Designing a minibinder for a general stress protein FMN-binding split barrel domain

The target is a general stress protein FMN-binding split barrel domain-containing protein from unclassified Candidatus Omnitrophota, and the sequence may be one domain of it.

Target sequence: MNREEVTDLIKDAGFGYLATTEGSQPRVRPMMPYLTEDGRELLVALLGRSRSIAQIKQNPKVEFCFVDRKMCYCRIVGKAKITGDAVKKAILWDNIPMLKQYFAGPQDQNFVLAEVTIESVEAMTPHQREPQAIRF

Starting binder sequence: DSEEEKRERKEREQLRLIAELARLHREAKAKAKRSGGKKADLEEAERLRYDLILAKIMYLKMFHD

The two are predicted to dock like this:
């Protein structure tokens, strides 16, 4: 599996599961991220009251798991950062139109951006015995 | 309205949105099947799939996070 196939896996999954930590406790929730065109980041919209914000600020080490409808999955290890980058918030706004149901605009204070910088990717198909590392 | 009543109304509104998106998604999938996979019909079904997924995720974040 190559980078393009992992990108297609993420799109087919439609959302993933984001793992964070809270002290020593793992925490997991579903998320719909946007993979940037250069393949370097996953952008995530968070509500301003989300517990994920404090968890990410305390420990930026995160992992996404995506499972597609073909029983393939990937795990994406990265570091998350809570930012106010207007350009990246606009990218999310333009690429996830349903955000308009929940936020007044890309500058809504309740619309918080998490940027996940991708550090490593592993993928699995149902015919593999071990995960495959993917270069991004 | 009390804060609890406002929250309950917002929750019902979100559940109605999810139900409507689920209905629209089912109809779009059926249309794509009837058309033999016409590109426009497949794209509409996929758009509604993404909308439904996000609506479900936002419901969980708003009321069960």
């Amino acid at each position: 599996m190559n980078r393009e196939e992992v990108t297609d896996l993420i799109k087919d999954a439609g959302f993933g599961y984001l793992a964070t930590t809270e002290g020593s406790q793992p925490r997991v929730r579903p998320m719909m991220p946007y993979l940037t065109e250069d393949g370097r980041e996953l952008l995530v919209a968070l509500l301003g009251r989300s517990r994920s914000i404090a968890q990410i600020k305390q420990n930026p080490k995160v992992e996404f798991c995506f499972v597609d409808r073909k029983m393939c999955y990937c795990r994406i290890v990265g570091k998350a950062k809570i930012t106010g980058d207007a350009v990246k918030k606009a990218i999310l706004w333009d690429n996830i139109p349903m955000l308009k149901q929940y936020f007044a605009g890309p500058q809504d204070q309740n619309f918080v951006l998490a940027e996940v910088t991708i550090e490593s990717v592993e993928a699995m198909t149902p015919h593999q015995r071990e995960p495959q590392a993917i270069r991004f | 309205d009390s804060e609890e009543e406002k929250r309950e109304r917002k929750e019902r509104e979100q559940l109605r949105l999810i139900a409507e998106l689920a209905r629209l998604h089912r109809e779009a999938k059926a249309k794509a099947k009837r058309s033999g996979g016409k590109k426009a019909d497949l794209e509409e079904a996929e758009r509604l799939r993404y909308d439904l997924i996000l609506a479900k995720i936002m419901y969980l974040k708003m009321f069960h996070d």

All structures and binding effects described here are computed, not measured.

Step 1. The replacement R49F changes an arginine in the binder's second helix that hydrogen-bonds to the backbone of target K11 and D12 and rests against target R69, despite their like charges. The variant ranks far lower than the parent sequence, the best design so far, and is dropped. It cannot be placed on the target with confidence, so its contacts are unknown. A phenyl ring donates no hydrogen bonds, which probably costs the binder an anchor.

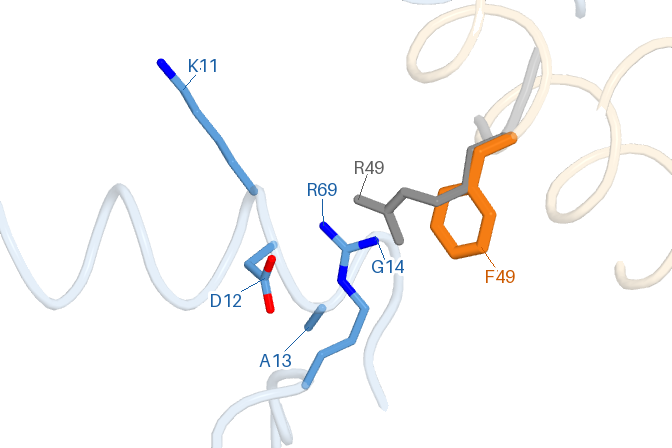
R49F overlaid on the parent's pose near target K11, D12 and R69, with the old side chain gray, the new one orange and target residues blue. Dashes in these pictures mark polar contacts in a single prediction; some don't hold up in repeat predictions, and the text doesn't count them.

Step 2. Binder L54, on the same helix, lies against target M32 and M98, and L54I exchanges it for its isomer. The result is a much poorer predicted binder, and the parent sequence stays. No reliable bound arrangement emerges. Isoleucine is just as hydrophobic as leucine but branches next to the backbone, so the trouble may be a shape that fits poorly against these methionines.

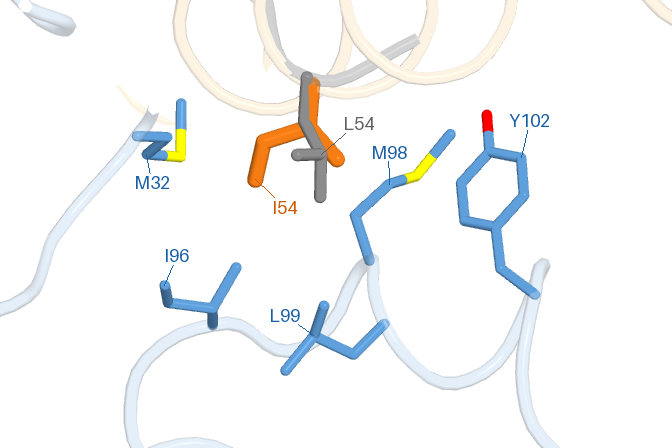
L54I overlaid on the parent's pose, with target M32, I96, M98, L99 and Y102.

Step 3. L54F puts an aromatic ring in place of the same leucine, beside target M32 and M98. This variant ranks higher and becomes the parent sequence. F54 keeps the methionine contacts and also reaches target I96, L99 and Y102. The ring likely fills a hydrophobic hollow that leucine only partly occupies, and like leucine it avoids branching next to the backbone.

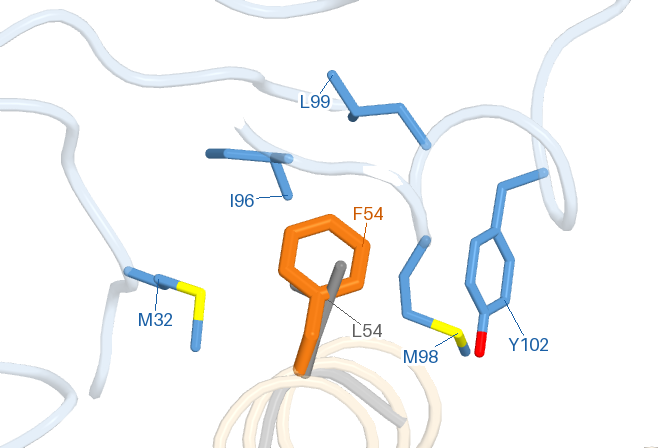
L54F among target M32, I96, M98, L99 and Y102.

Step 4. Next door, binder A55 only grazes target M98 and Y102, and A55V enlarges it. The ranking is about the same, so alanine stays. Valine packs against M98 and Y102, while binder L17 gains contact with target M98 and binder Y50 with target M32. However, the backbone of binder D65 loses a hydrogen bond to target R51. The gains and the loss may simply offset each other.

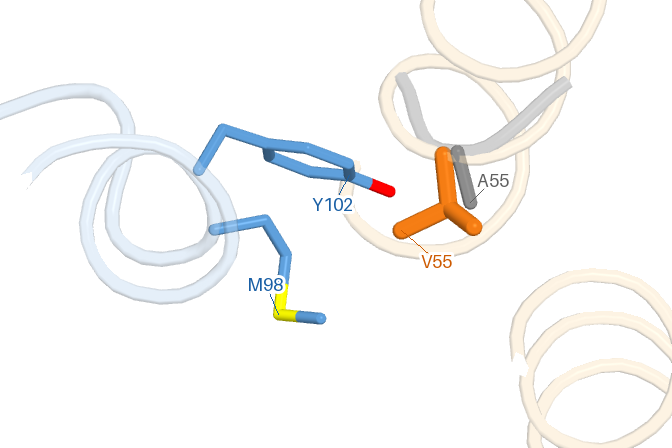
A55V beside target M98 and Y102.

Step 5. R49K keeps the positive charge of the binder arginine that bonds to the backbone of target K11 and D12. The variant is a poorer predicted binder and is set aside. Lysine makes only glancing contact with D12. Elsewhere, binder Q14 loses its hydrogen bond to target Y102, and binder I53 comes away from target G14. Charge alone seems insufficient: arginine's longer reach and broad guanidinium group are probably what let it engage this stretch of backbone.

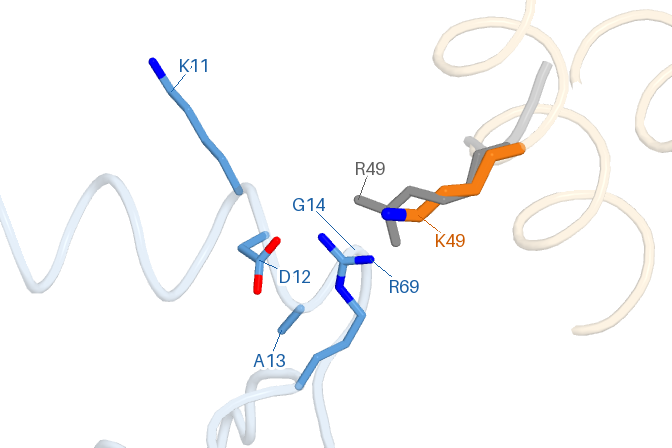
R49K near target K11, D12 and R69.

Step 6. Toward the end of the second helix, binder K61 leans on target M31, and K61E reverses its charge. The variant ranks higher and is carried forward, so the parent sequence now holds F54 and E61. The glutamate hydrogen-bonds to target S50. Binder I57 also gains contact with target M32, binder M58 reaches target F103, and binder D65 bonds to the backbone of target R51. With target R49 and R51 flanking S50, an acid plausibly suits this region better than lysine, although E61 shows no salt bridge.

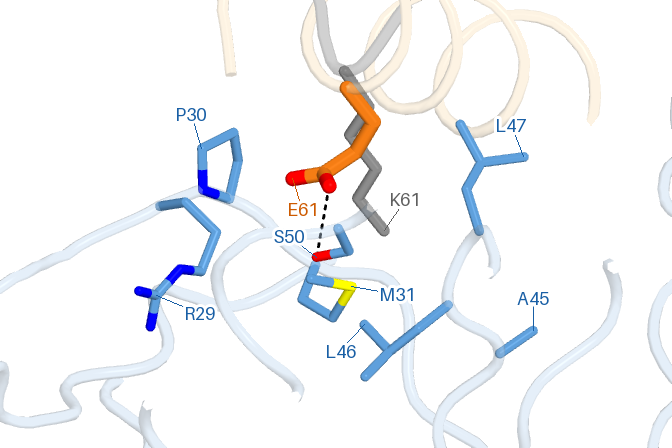
K61E with target R29, P30, M31, L47 and S50.

Step 7. A55L tries a longer side chain where the binder's alanine just brushes target M98 and Y102. It ranks lower and is not kept. Leucine does pack on these residues, but binder M58 loses target F103, and the backbone of binder M62 loses its hydrogen bond to target R49. There appears to be room for valine here, whereas leucine may nudge the end of the helix out of position.

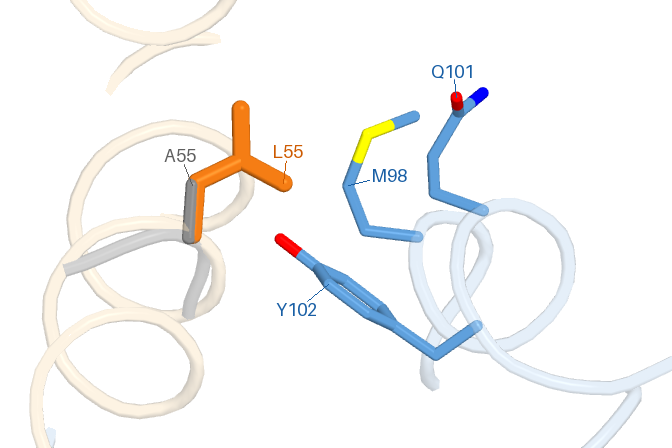
A55L beside target M98, Q101 and Y102.

Step 8. Binder D51, in the second helix, rests on target M98, and D51N removes its charge while preserving its size. Predicted binding is essentially unchanged, and the parent sequence stands. Asparagine sits against M98 just as aspartate does, which suggests that the negative charge contributes little.

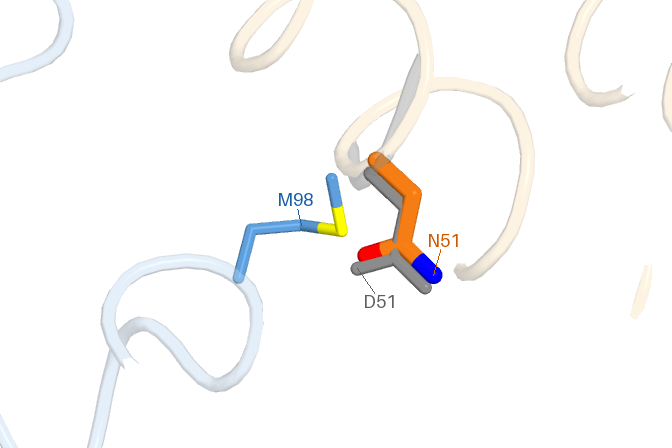
D51N against target M98.

Step 9. D51E instead keeps the charge and lengthens the side chain that meets target M98. The variant ranks level with the parent sequence and is not adopted. Glutamate still touches M98, and binder L60 picks up target P30, while binder M58 loses target F103 and binder E61 loses its bond to target S50. The extra length finds no new partner, and the more distant shifts seem to have little net effect.

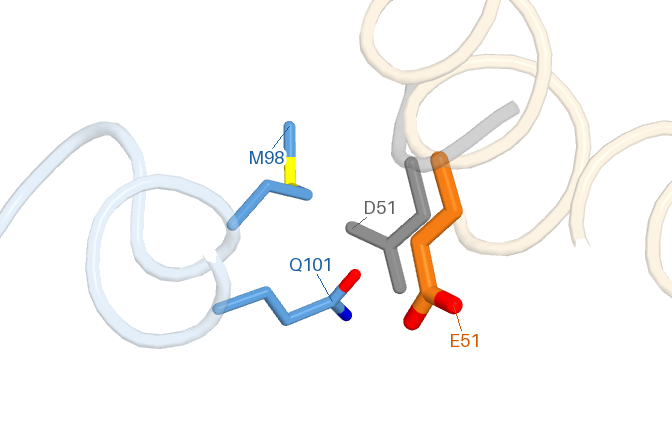
D51E near target M98 and Q101.

Step 10. In the binder's first helix, Q14 packs against target Y102 and hydrogen-bonds to it. The replacement Q14E turns this amide into an acid. The variant is neither a better nor a poorer predicted binder, so glutamine remains. Glutamate preserves the packing and the bond, probably because either side chain can accept a hydrogen bond from the tyrosine hydroxyl.

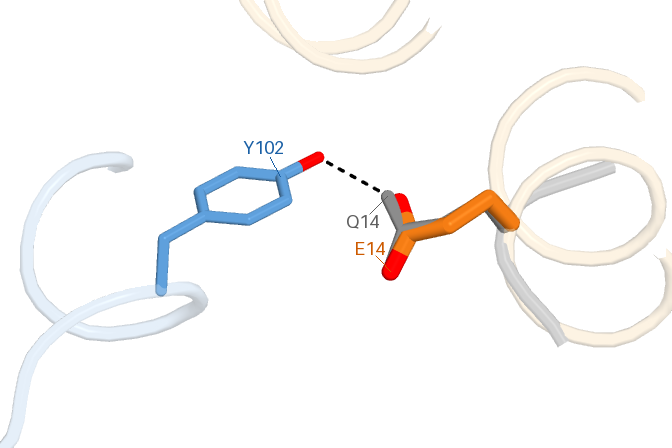
Q14E beside target Y102.

Step 11. Also in the first helix, binder L17 has only marginal contact with target M98 and Y102 in the parent sequence. L17F gives it a ring. The ranking hardly moves, and leucine is retained. Phenylalanine lies against target M98 and Q101, but this may be surface contact at the rim, worth less than filling the hollow around binder position 54.

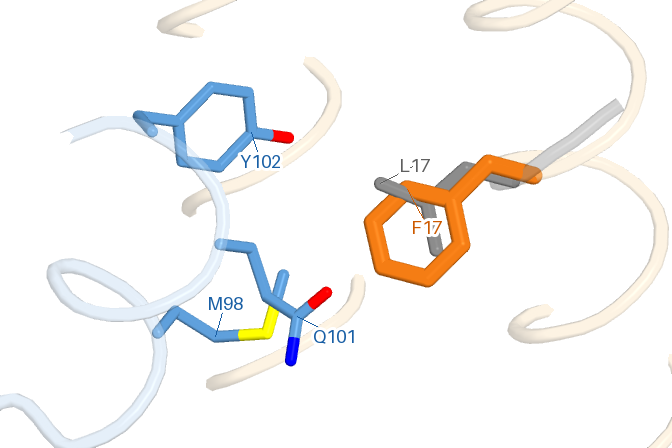
L17F near target M98, Q101 and Y102.

Step 12. Binder M58, one helical turn beyond F54, nestles against target L47, Y102 and F103. M58R swaps it for arginine. This is a far poorer predicted binder, and it is discarded. The model finds no trustworthy placement, so the reason can only be inferred: a charged group among these largely nonpolar side chains would give up its surrounding water with little in return.

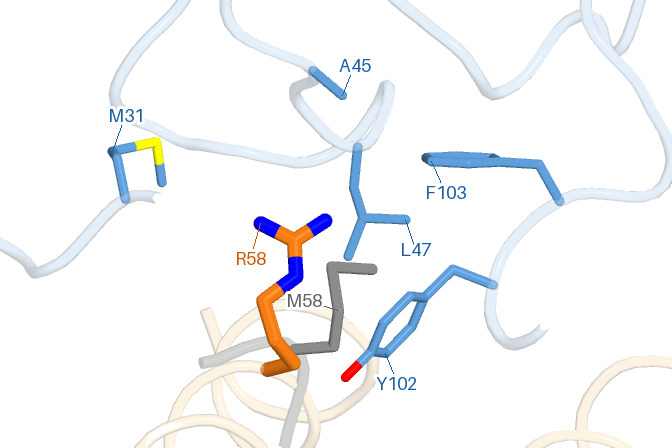
M58R with target M31, L47, Y102 and F103.

Step 13. R49H offers a polar ring in place of the binder arginine that grips the backbone of target K11 and D12. The variant ranks lower, leaving the parent sequence in place. Histidine holds no lasting contact with the target, and binder I53 and I57 lose their packing on target G14 and M32, respectively. Although histidine can donate hydrogen bonds, it is probably too short to make them here.

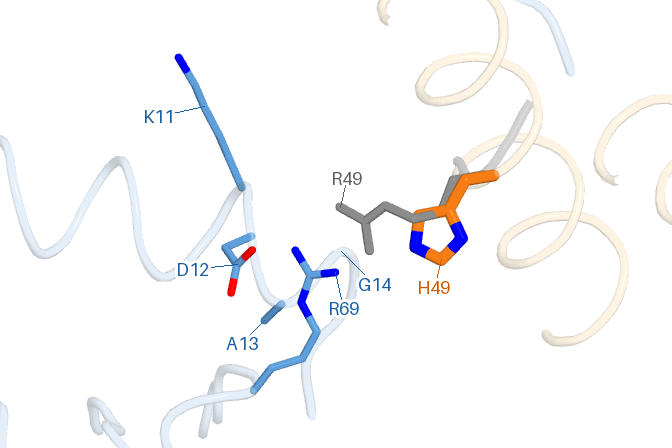
R49H near target K11, D12 and R69.

Step 14. R49A trims that arginine to a methyl group, removing both its hydrogen-bonding group and the positive charge near target R69. A poorer predicted binder results, and arginine stays. Alanine makes no persistent target contact. The same I53 and I57 contacts disappear, along with the bond from binder Q14 to target Y102. Taken together, the variants at this position suggest that arginine's backbone bonds outweigh any repulsion from R69 and help seat the rest of the binder.

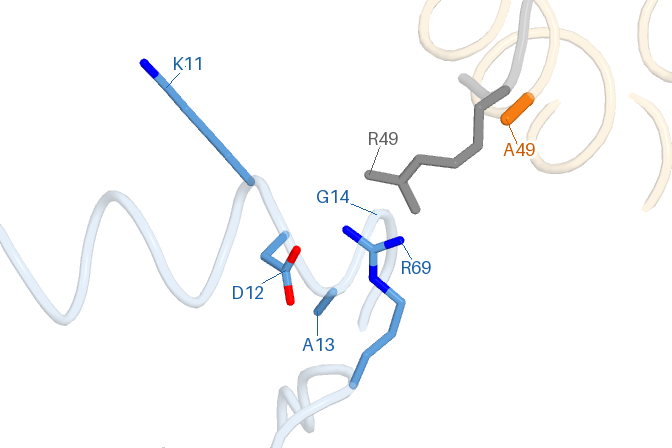
R49A near target K11, D12 and R69.

Step 15. D51W places the largest side chain where the binder's aspartate touches target M98. It ranks about equal to the parent sequence and is not carried forward. Tryptophan covers target P97 as well as M98, and binder L17 reaches target Q101, but the contacts of binder M58 with target F103 and binder E61 with target S50 are lost. Since an amide, a longer acid and a large ring all fare alike, position 51 probably lies at a forgiving edge.

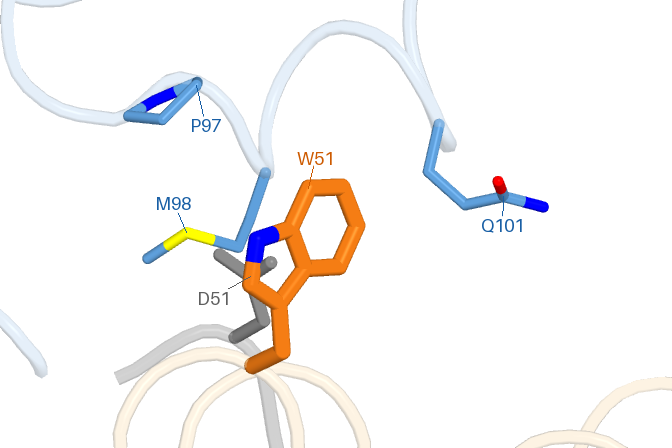
D51W with target P97, M98 and Q101.

Step 16. Binder Y50 hydrogen-bonds to the backbone of target K11 and packs on target G14 and M32. Y50K replaces its ring with a flexible, charged chain. The ranking shows no real change, and tyrosine is kept. Lysine retains the bond to K11 but not the packing, while binder R49 loses its own bond to K11 and binder I53 loses target G14. The contacts do not explain why these losses cost so little, though lysine may partly stand in for its neighbor.

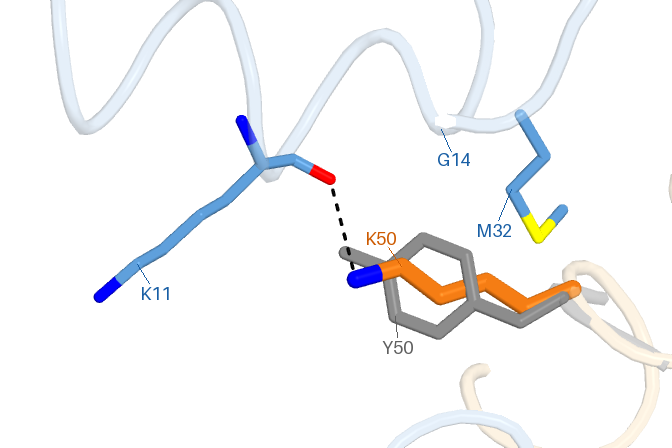
Y50K with target K11, G14 and M32.

The best design overall carries L54F and K61E. It is a far better predicted binder than the starting sequence, and its interface is modelled with confidence.

Final binder sequence: DSEEEKRERKEREQLRLIAELARLHREAKAKAKRSGGKKADLEEAERLRYDLIFAKIMYLEMFHD

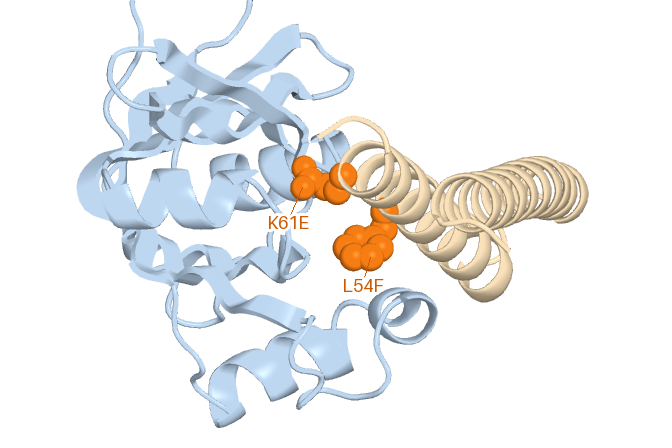
The final complex, with the target pale blue, the binder pale orange and the side chains that differ from the start as orange spheres.

For this target, the predictions favor a helix with a hydrophobic center and polar anchors on either side. At the center, they prefer phenylalanine at binder position 54, against target M32, I96, M98, L99 and Y102, and methionine over arginine at 58, against target L47, Y102 and F103. Binder I53 and I57 extend this surface across target F15 and M32, though neither is varied here. On one side, arginine at binder position 49 outranks every alternative tried, apparently by bonding to the backbone of target K11 and D12. On the other, glutamate is favored over lysine at 61, beside target S50 and its flanking arginines.

Binder positions 14, 17, 50 and 51 accept the replacements tried without predicted gain, and 55 is best kept no larger than valine. The predictions argue against giving up the binder's R49, putting isoleucine at 54, burying a positive charge at 58 or crowding 55 with leucine. Added bulk is favored where it appears to fill the hydrophobic hollow, and brings no predicted benefit around the rim.